How does a small protein grip a surface where greasy patches alternate with charges? The site on this Streptomyces ferredoxin is mostly helical, with leucines, phenylalanines and alanines lying among acidic side chains and arginines. A binder has to cover the nonpolar parts while leaving each polar group a partner or access to water.

The target sequence is: MQSAGRDGGFGAAPTGYPPDVTSTTSQQELFRFLEDRFACAQACTECARACALRASLVDPDGTEQQELVRRKGIMCAEVCDATCRVLSEDSSMDEAGIRAQLEWCRTVCLECAHVFDKHPGTEESAAACRACAETCTDFIATLV

The starting binder, 64 residues with two helices facing the target, is: MRYRLYYRFFKSLSRNIRRFSKQYKRRKKAYKKNKSEKSFQRLLKLREKWFKFMAKSYEEWLKL

Co-folded model of the target and the binder:
Amino acid sequence: MQSAGRDGGFGAAPTGYPPDVTSTTSQQELFRFLEDRFACAQACTECARACALRASLVDPDGTEQQELVRRKGIMCAEVCDATCRVLSEDSSMDEAGIRAQLEWCRTVCLECAHVFDKHPGTEESAAACRACAETCTDFIATLV
Amino acid sequence: MRYRLYYRFFKSLSRNIRRFSKQYKRRKKAYKKNKSEKSFQRLLKLREKWFKFMAKSYEEWLKL
């Protein structure tokens, strides 16, 4: 029983799979890591982009509704960015911490989508928020 | 002005993550078709490139 990632030194396990490609467990670990995290990270960064776009288009001296779109958009973009970075870290946080971050991200995305629904021309950005929330739900389901 | 810098940062981030996801799909497909040491190493290298990119992206974030 040999953990292939640990043979590469103190930080090798989080940063890569060692050259023992014959290990089925190590291959499954790499695929699971990449499959679950790329899908969620992609949705989070797309949501962050869409929310930042909406915030950048709002007149800062506009209506109260426009200001709410700006504030919620920036908040959502920042939370989604943080979520993406959590997913891009190699064990810097346990599963309870990852779950908490994803649950918060999902909450913020759904709230932001709700705010966008009340503002014309935000349909694509609201969809991005809902897609991100859905991928957060899917990722949470993979945690024990 | 700050919101424009925010948008440009996240637009670039999203584009790069999408490129990584596309590369993963191609390298995974190649690995499943021909399960060689080389094709598996390309998947490992992709993960390392992703981590390195995210570290550089964090440095750019700190400048916002």

Nothing here is measured: the structures are predictions, and every statement about binding is inferred from them. Mutations are always in the binder, and each mutant is compared with the parent sequence, meaning the best design up to that point.

What does Y3M do? In the binder's first helix, Tyr3 rests against target Ser56, Arg70 and Ile74 and hydrogen bonds to Arg70.

Result: Predicted binding is essentially unchanged, and the parent sequence stays. Met3 gives up Arg70 but lies against target Ala55, Ser56 and Ile74. A flexible nonpolar chain seems to serve about as well as the ring here, which suggests that the hydrogen bond is dispensable.

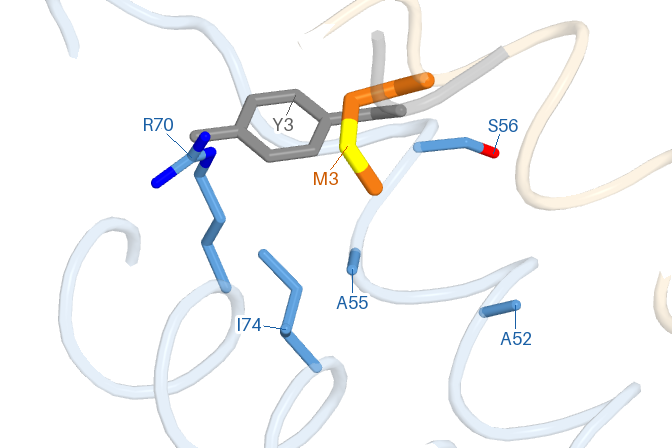
Y3M, with the old side chain in gray, the new one in orange, and target residues including Ser56, Arg70 and Ile74 in blue. Only one of the repeated predictions is pictured each time, with dashes for its possible hydrogen bonds; the discussion ignores those that don't recur across predictions.

How does W50F fare? Trp50, in the second helix, contacts target Arg37, Phe38 and Ser88.

Result: The predicted effect is negative, so tryptophan stays. Phe50 still meets Phe38 and Ser88 but no longer reaches Arg37. The smaller ring probably covers this patch less fully.

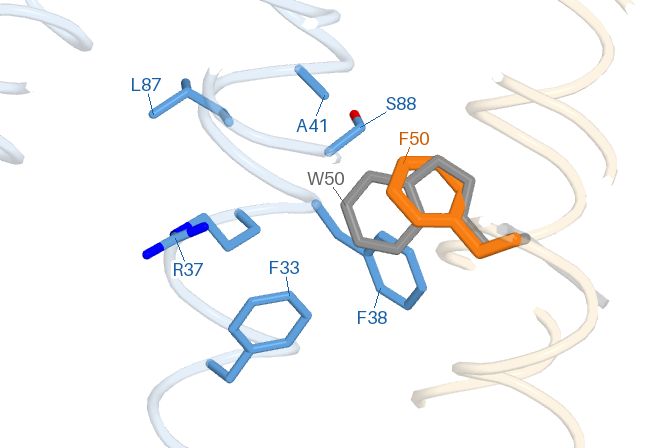
W50F beside target Arg37, Phe38 and Ser88.

What happens with L43P? Leu43 lies within the second helix, against target Phe31.

Result: Predicted affinity decreases sharply, and the mutant is dropped. It cannot be placed reliably on the target, so its contacts are unknown. Proline lacks the backbone NH that a helix needs, and it may distort this one as well as removing a nonpolar partner for Phe31.

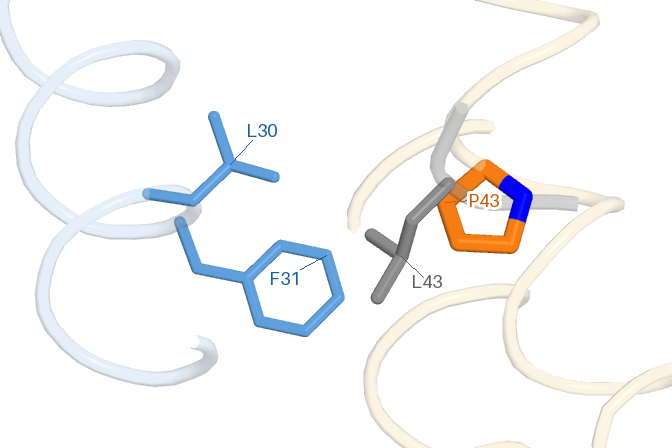
L43P near target Leu30 and Phe31.

What is the effect of Y7E+K28H? Both sit in the first helix, where Tyr7 covers target Arg49, Ala52 and Leu53, and Lys28 forms a salt bridge with target Glu35.

Result: Predicted binding is reduced, and neither mutation is kept. The binding arrangement is too uncertain to read. Glutamate is a poor chemical match for alanine and leucine, and a mostly neutral histidine is a weak substitute in a salt bridge, so either could be responsible.

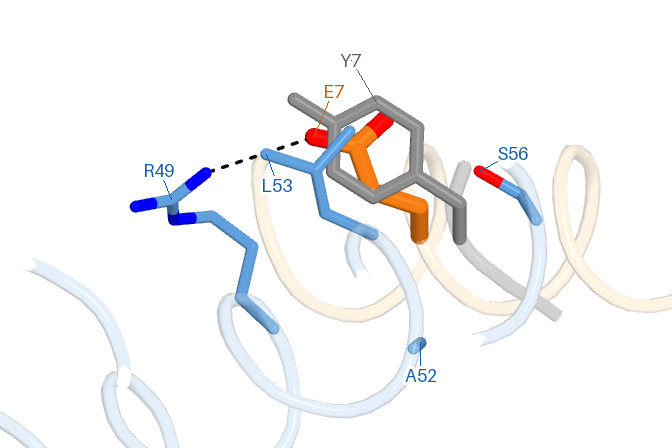
Y7E with target Arg49, Ala52, Leu53 and Ser56.

What about L13H? Leu13, in the first helix, touches target Thr45.

Result: Predicted affinity decreases, and leucine remains. Again there is no trustworthy model of the complex. A polar ring may fit less well than leucine here, or support the helix less well, but contacts cannot settle the matter.

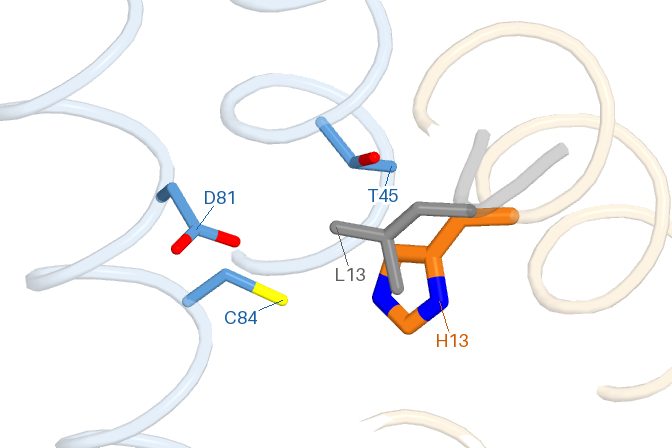
L13H near target Thr45, Asp81 and Cys84.

What follows from F10L+R47K? Phe10, in the first helix, sits among target Ala48, Arg49, Ala52, Ala77 and Asp81. Arg47, in the second, lies along target Leu30, Phe33 and Leu34.

Result: The predicted effect is positive, and this mutant becomes the parent sequence. Leu10 keeps Ala48, Arg49 and Asp81, while Lys47 keeps Leu34. Binder Tyr3 trades target Arg70 for Ala52, Ala55 and a hydrogen bond to Glu78, and binder Leu13 leaves Thr45. Less bulky side chains may let the helices settle more comfortably, although neither mutation can be credited separately.

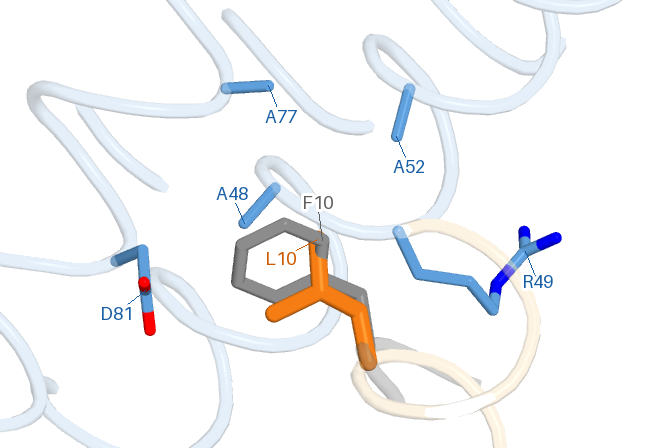
F10L among target Ala48, Arg49, Ala52, Ala77 and Asp81.

Does I17V make a difference? Ile17, midway along the first helix, contacts target Gln42 and Thr45.

Result: Predicted affinity holds about level, and the parent sequence retains isoleucine. Valine reaches the same residues, though binder Tyr3 loses touch with target Ala52. Both side chains are branched and nonpolar, and the extra carbon of isoleucine apparently adds little.

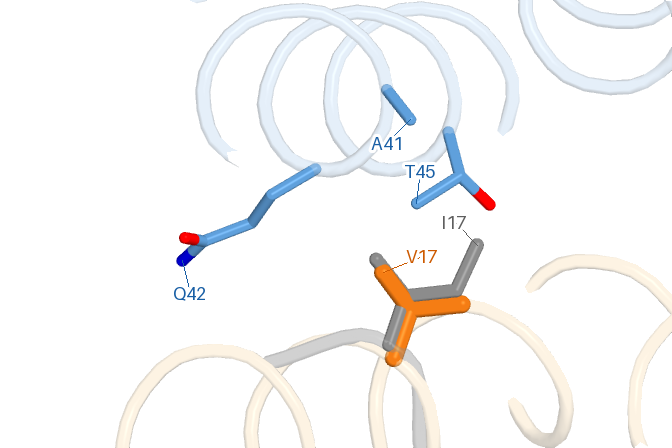
I17V beside target Ala41, Gln42 and Thr45, with the old binder laid onto the new pose.

How does L44F behave? Leu44, in the second helix, touched target Leu30 in the starting design but has no consistent partner in the current parent sequence.

Result: Predicted binding is improved, and Phe44 joins Leu10 and Lys47 in the parent sequence. The ring reaches target Tyr17, in a loop, as well as Leu30, probably burying nonpolar surface that leucine leaves open. Binder Lys28 also moves its salt bridge from target Glu35 to Asp36, while binder Ser14 and Ser21 gain contact with target Arg49 and Gln42, respectively.

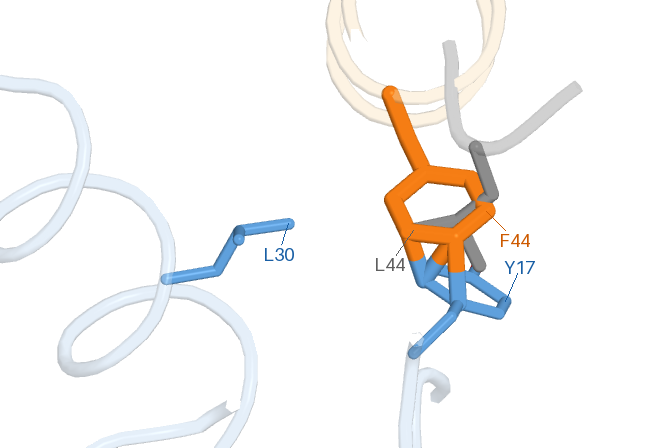
L44F with target Tyr17 and Leu30.

What does S39Y bring? Ser39, early in the second helix, makes no lasting contact with the target.

Result: Predicted binding is reduced, so serine stays. Tyr39 finds no target partner either. Elsewhere, the contacts that binder Ser14, Ser21 and Lys28 have just gained disappear, but nothing at position 39 explains the outcome.

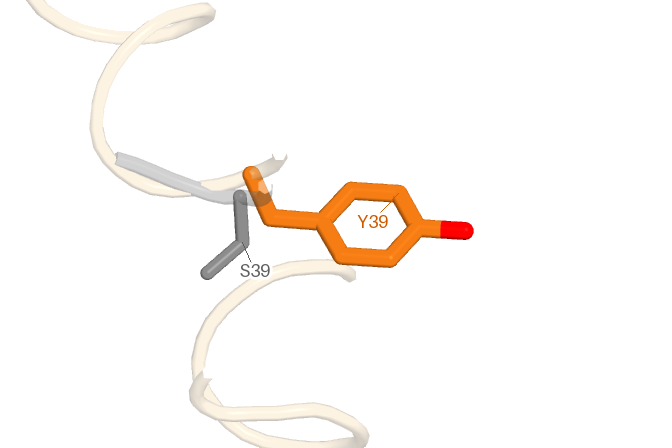
S39Y, with the old binder laid onto the new pose and no target residue close enough to draw.

What happens under S21L+Q23E? In the first helix, Ser21 touches target Gln42, while Gln23 has no regular target partner.

Result: Predicted affinity decreases, and the pair is set aside. Leu21 contacts target Phe38 as well as Gln42, Glu23 stays clear of the target, and binder Lys32 loses target Phe31. Leucine may crowd a close approach between the helices, or the added negative charge may be unwelcome near an acidic target. This mutant cannot separate those effects.

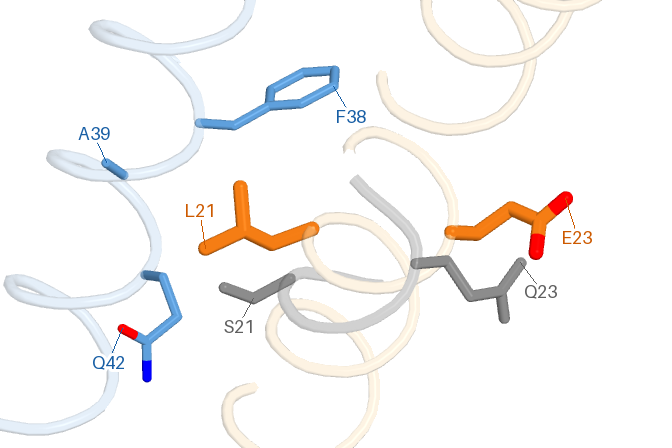
S21L+Q23E, with target Phe38, Ala39 and Gln42.

What comes of Y31F? Tyr31, near the end of the first helix, lies against target Phe31 and hydrogen bonds to target Gln27.

Result: The predicted effect is negative, and tyrosine is retained. The new ring still meets the target's Phe31, but the bond to Gln27 is gone. Since the side chains differ only by a hydroxyl, that bond is the likeliest explanation.

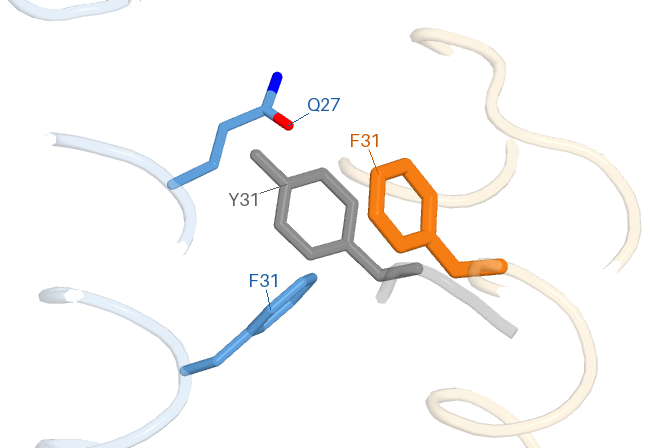
Y31F beside target Gln27 and Phe31, with the old binder laid onto the new pose.

How does Y3M+Y7L compare? Tyr3 now rests on target Ala52, Ala55 and Ile74, and Tyr7 on target Arg49, Ala52 and Leu53.

Result: Predicted binding is greatly reduced, and both tyrosines stay. Met3 touches target Ser56 and Ile74, while Leu7 keeps Ala52 and Leu53 but misses Arg49. Y3M alone was neutral, which points toward the loss of a ring lying along that arginine. However, that comparison used an earlier parent sequence, and losing both rings together may be what matters.

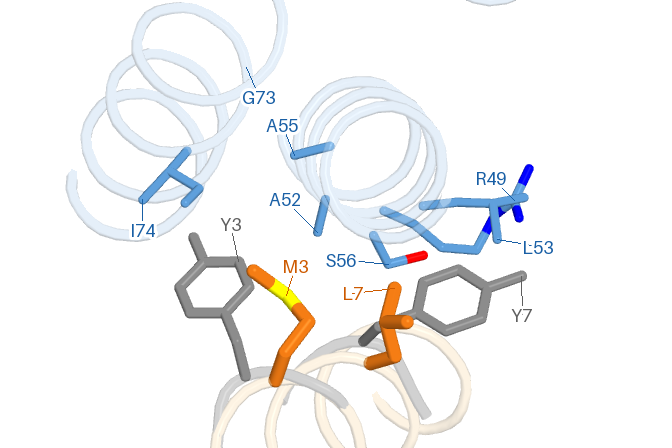
Y3M+Y7L with target Arg49, Ala52, Leu53, Ala55, Ser56 and Ile74.

What does E37Q change? Glu37, at the start of the second helix, hydrogen bonds to target Gln27.

Result: Predicted affinity decreases, leaving the parent sequence as it is. Gln37 turns to target Val21, touching it and hydrogen bonding to its backbone. A charged carboxylate is a strong hydrogen bond acceptor, and the new link to the loop apparently does not replace its hold on Gln27.

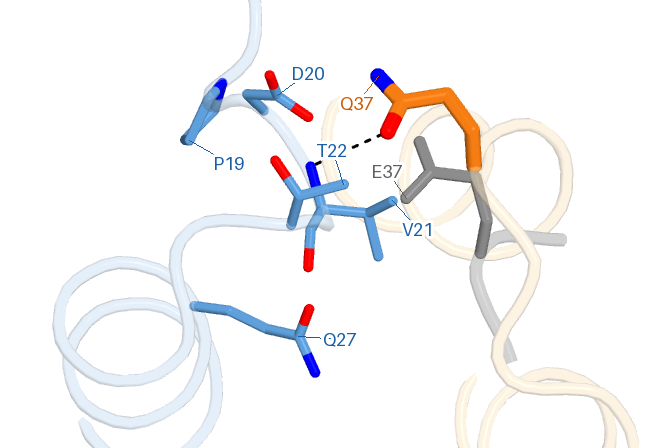
E37Q near target Val21, Thr22 and Gln27.

What is the outcome of S21L+A55R? Ser21 contacts target Gln42, and the binder's Ala55, in the second helix, has no steady contact with the target.

Result: The predicted effect is strongly negative, and neither mutation is adopted. Leu21 touches Gln42, Arg55 finds no partner, and binder Lys28 and Lys32 both lose target Phe31. Both mutants containing Leu21 fall behind, consistent with a preference for a small residue there. Neither isolates it, and the contacts do not explain the size of this drop.

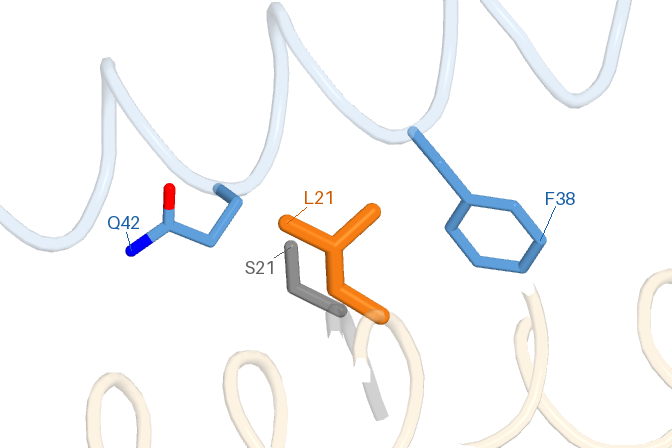
S21L beside target Phe38 and Gln42.

How does E37Q+Y58R perform? Glu37 bonds to target Gln27. Tyr58, late in the second helix, lies against target Asp81 and Arg85 and hydrogen bonds to Asp81.

Result: Predicted affinity decreases steeply, and the mutant is discarded. Gln37 again turns to target Val21. Arg58 forms a salt bridge with Asp81 but brings its positive charge close to Arg85. The predicted loss exceeds that of E37Q alone, so Y58R probably adds a penalty: neutral tyrosine can engage both members of this charged pair, whereas arginine repels one.

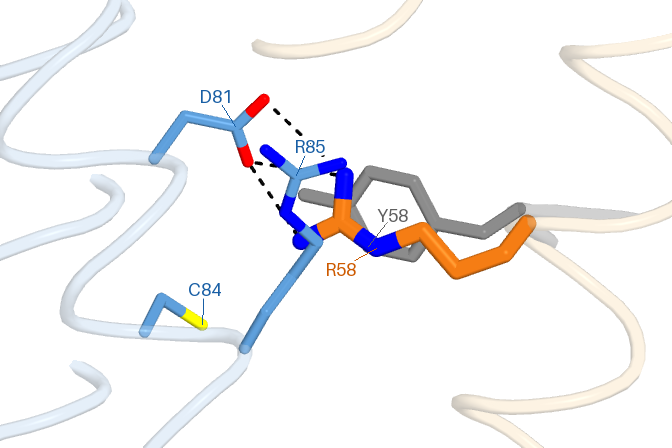
Y58R with target Asp81, Cys84 and Arg85.

What does F44Y do? Phe44 sits against target Tyr17 and Leu30.

Result: Predicted binding is reduced, so phenylalanine stays. Tyr44 loses Tyr17 and only grazes Leu30. The hydroxyl may be awkward to bury or leave the ring too little room. Together with the leucine comparison, this suggests that the patch favors a large, fully nonpolar side chain.

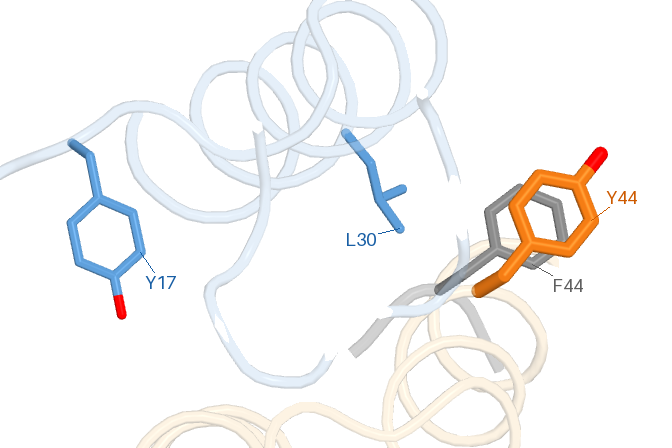
F44Y near target Tyr17 and Leu30.

How does W50F fare in the present parent sequence? Here Trp50 lies against target Phe38 and hydrogen bonds to target Ser88.

Result: The predicted effect is negative and large, and tryptophan is kept. Phe50 touches both residues but has no ring NH to donate to Ser88. In both backgrounds, phenylalanine seems an incomplete substitute, offering less surface and no polar group.

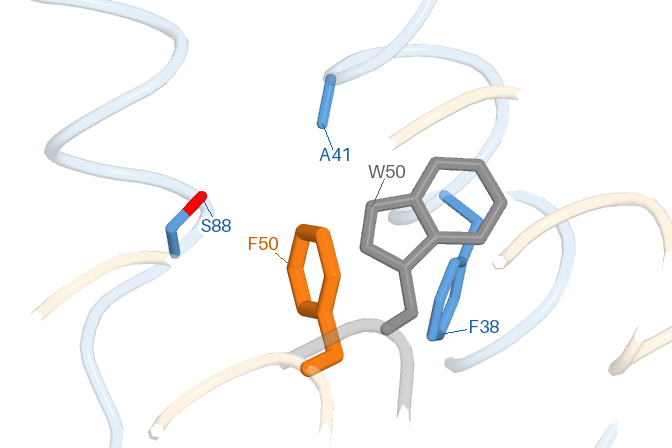
W50F with target Phe38, Ala41 and Ser88.

The best design overall carries F10L+L44F+R47K. Its predicted binding is greatly improved over the start, and its interface is modelled with confidence.

Its sequence is: MRYRLYYRFLKSLSRNIRRFSKQYKRRKKAYKKNKSEKSFQRLFKLKEKWFKFMAKSYEEWLKL

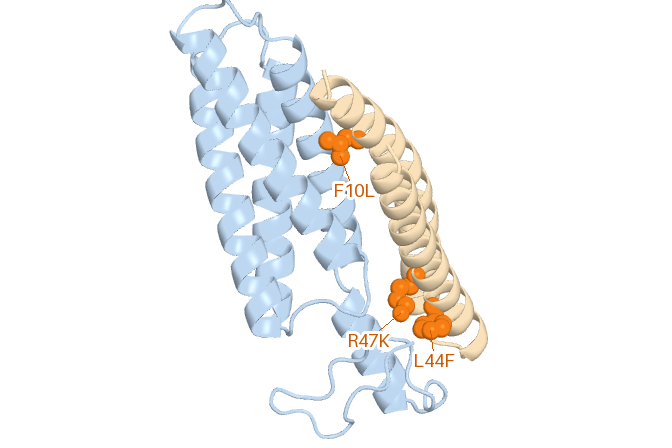
The whole final complex, with the target in pale blue, the binder in pale orange, and side chains that differ from the start as orange spheres.

What, then, does this target want from a binder? The predictions favor large side chains at particular spots: binder Phe44 against target Tyr17 and Leu30, Trp50 at target Phe38 and Ser88, and probably Tyr7 across target Arg49, Ala52 and Leu53. They favor the less bulky Leu10 and Lys47 as a pair, with Lys47 ending up against target Leu34 and Phe38 and in a salt bridge with Asp90. Leucine is preferred in the substitutions tried at binder positions 13 and 43, while position 17 accepts valine and position 3, at least in the starting design, methionine.

Among polar contacts, the predictions favor binder Tyr31 and Glu37 bonding to target Gln27, and probably neutral Tyr58 beside target Asp81 and Arg85. They count against proline within the second helix, a hydroxyl on the ring at position 44, bulk at position 39 and, less certainly, leucine at position 21 or a positive charge next to target Arg85.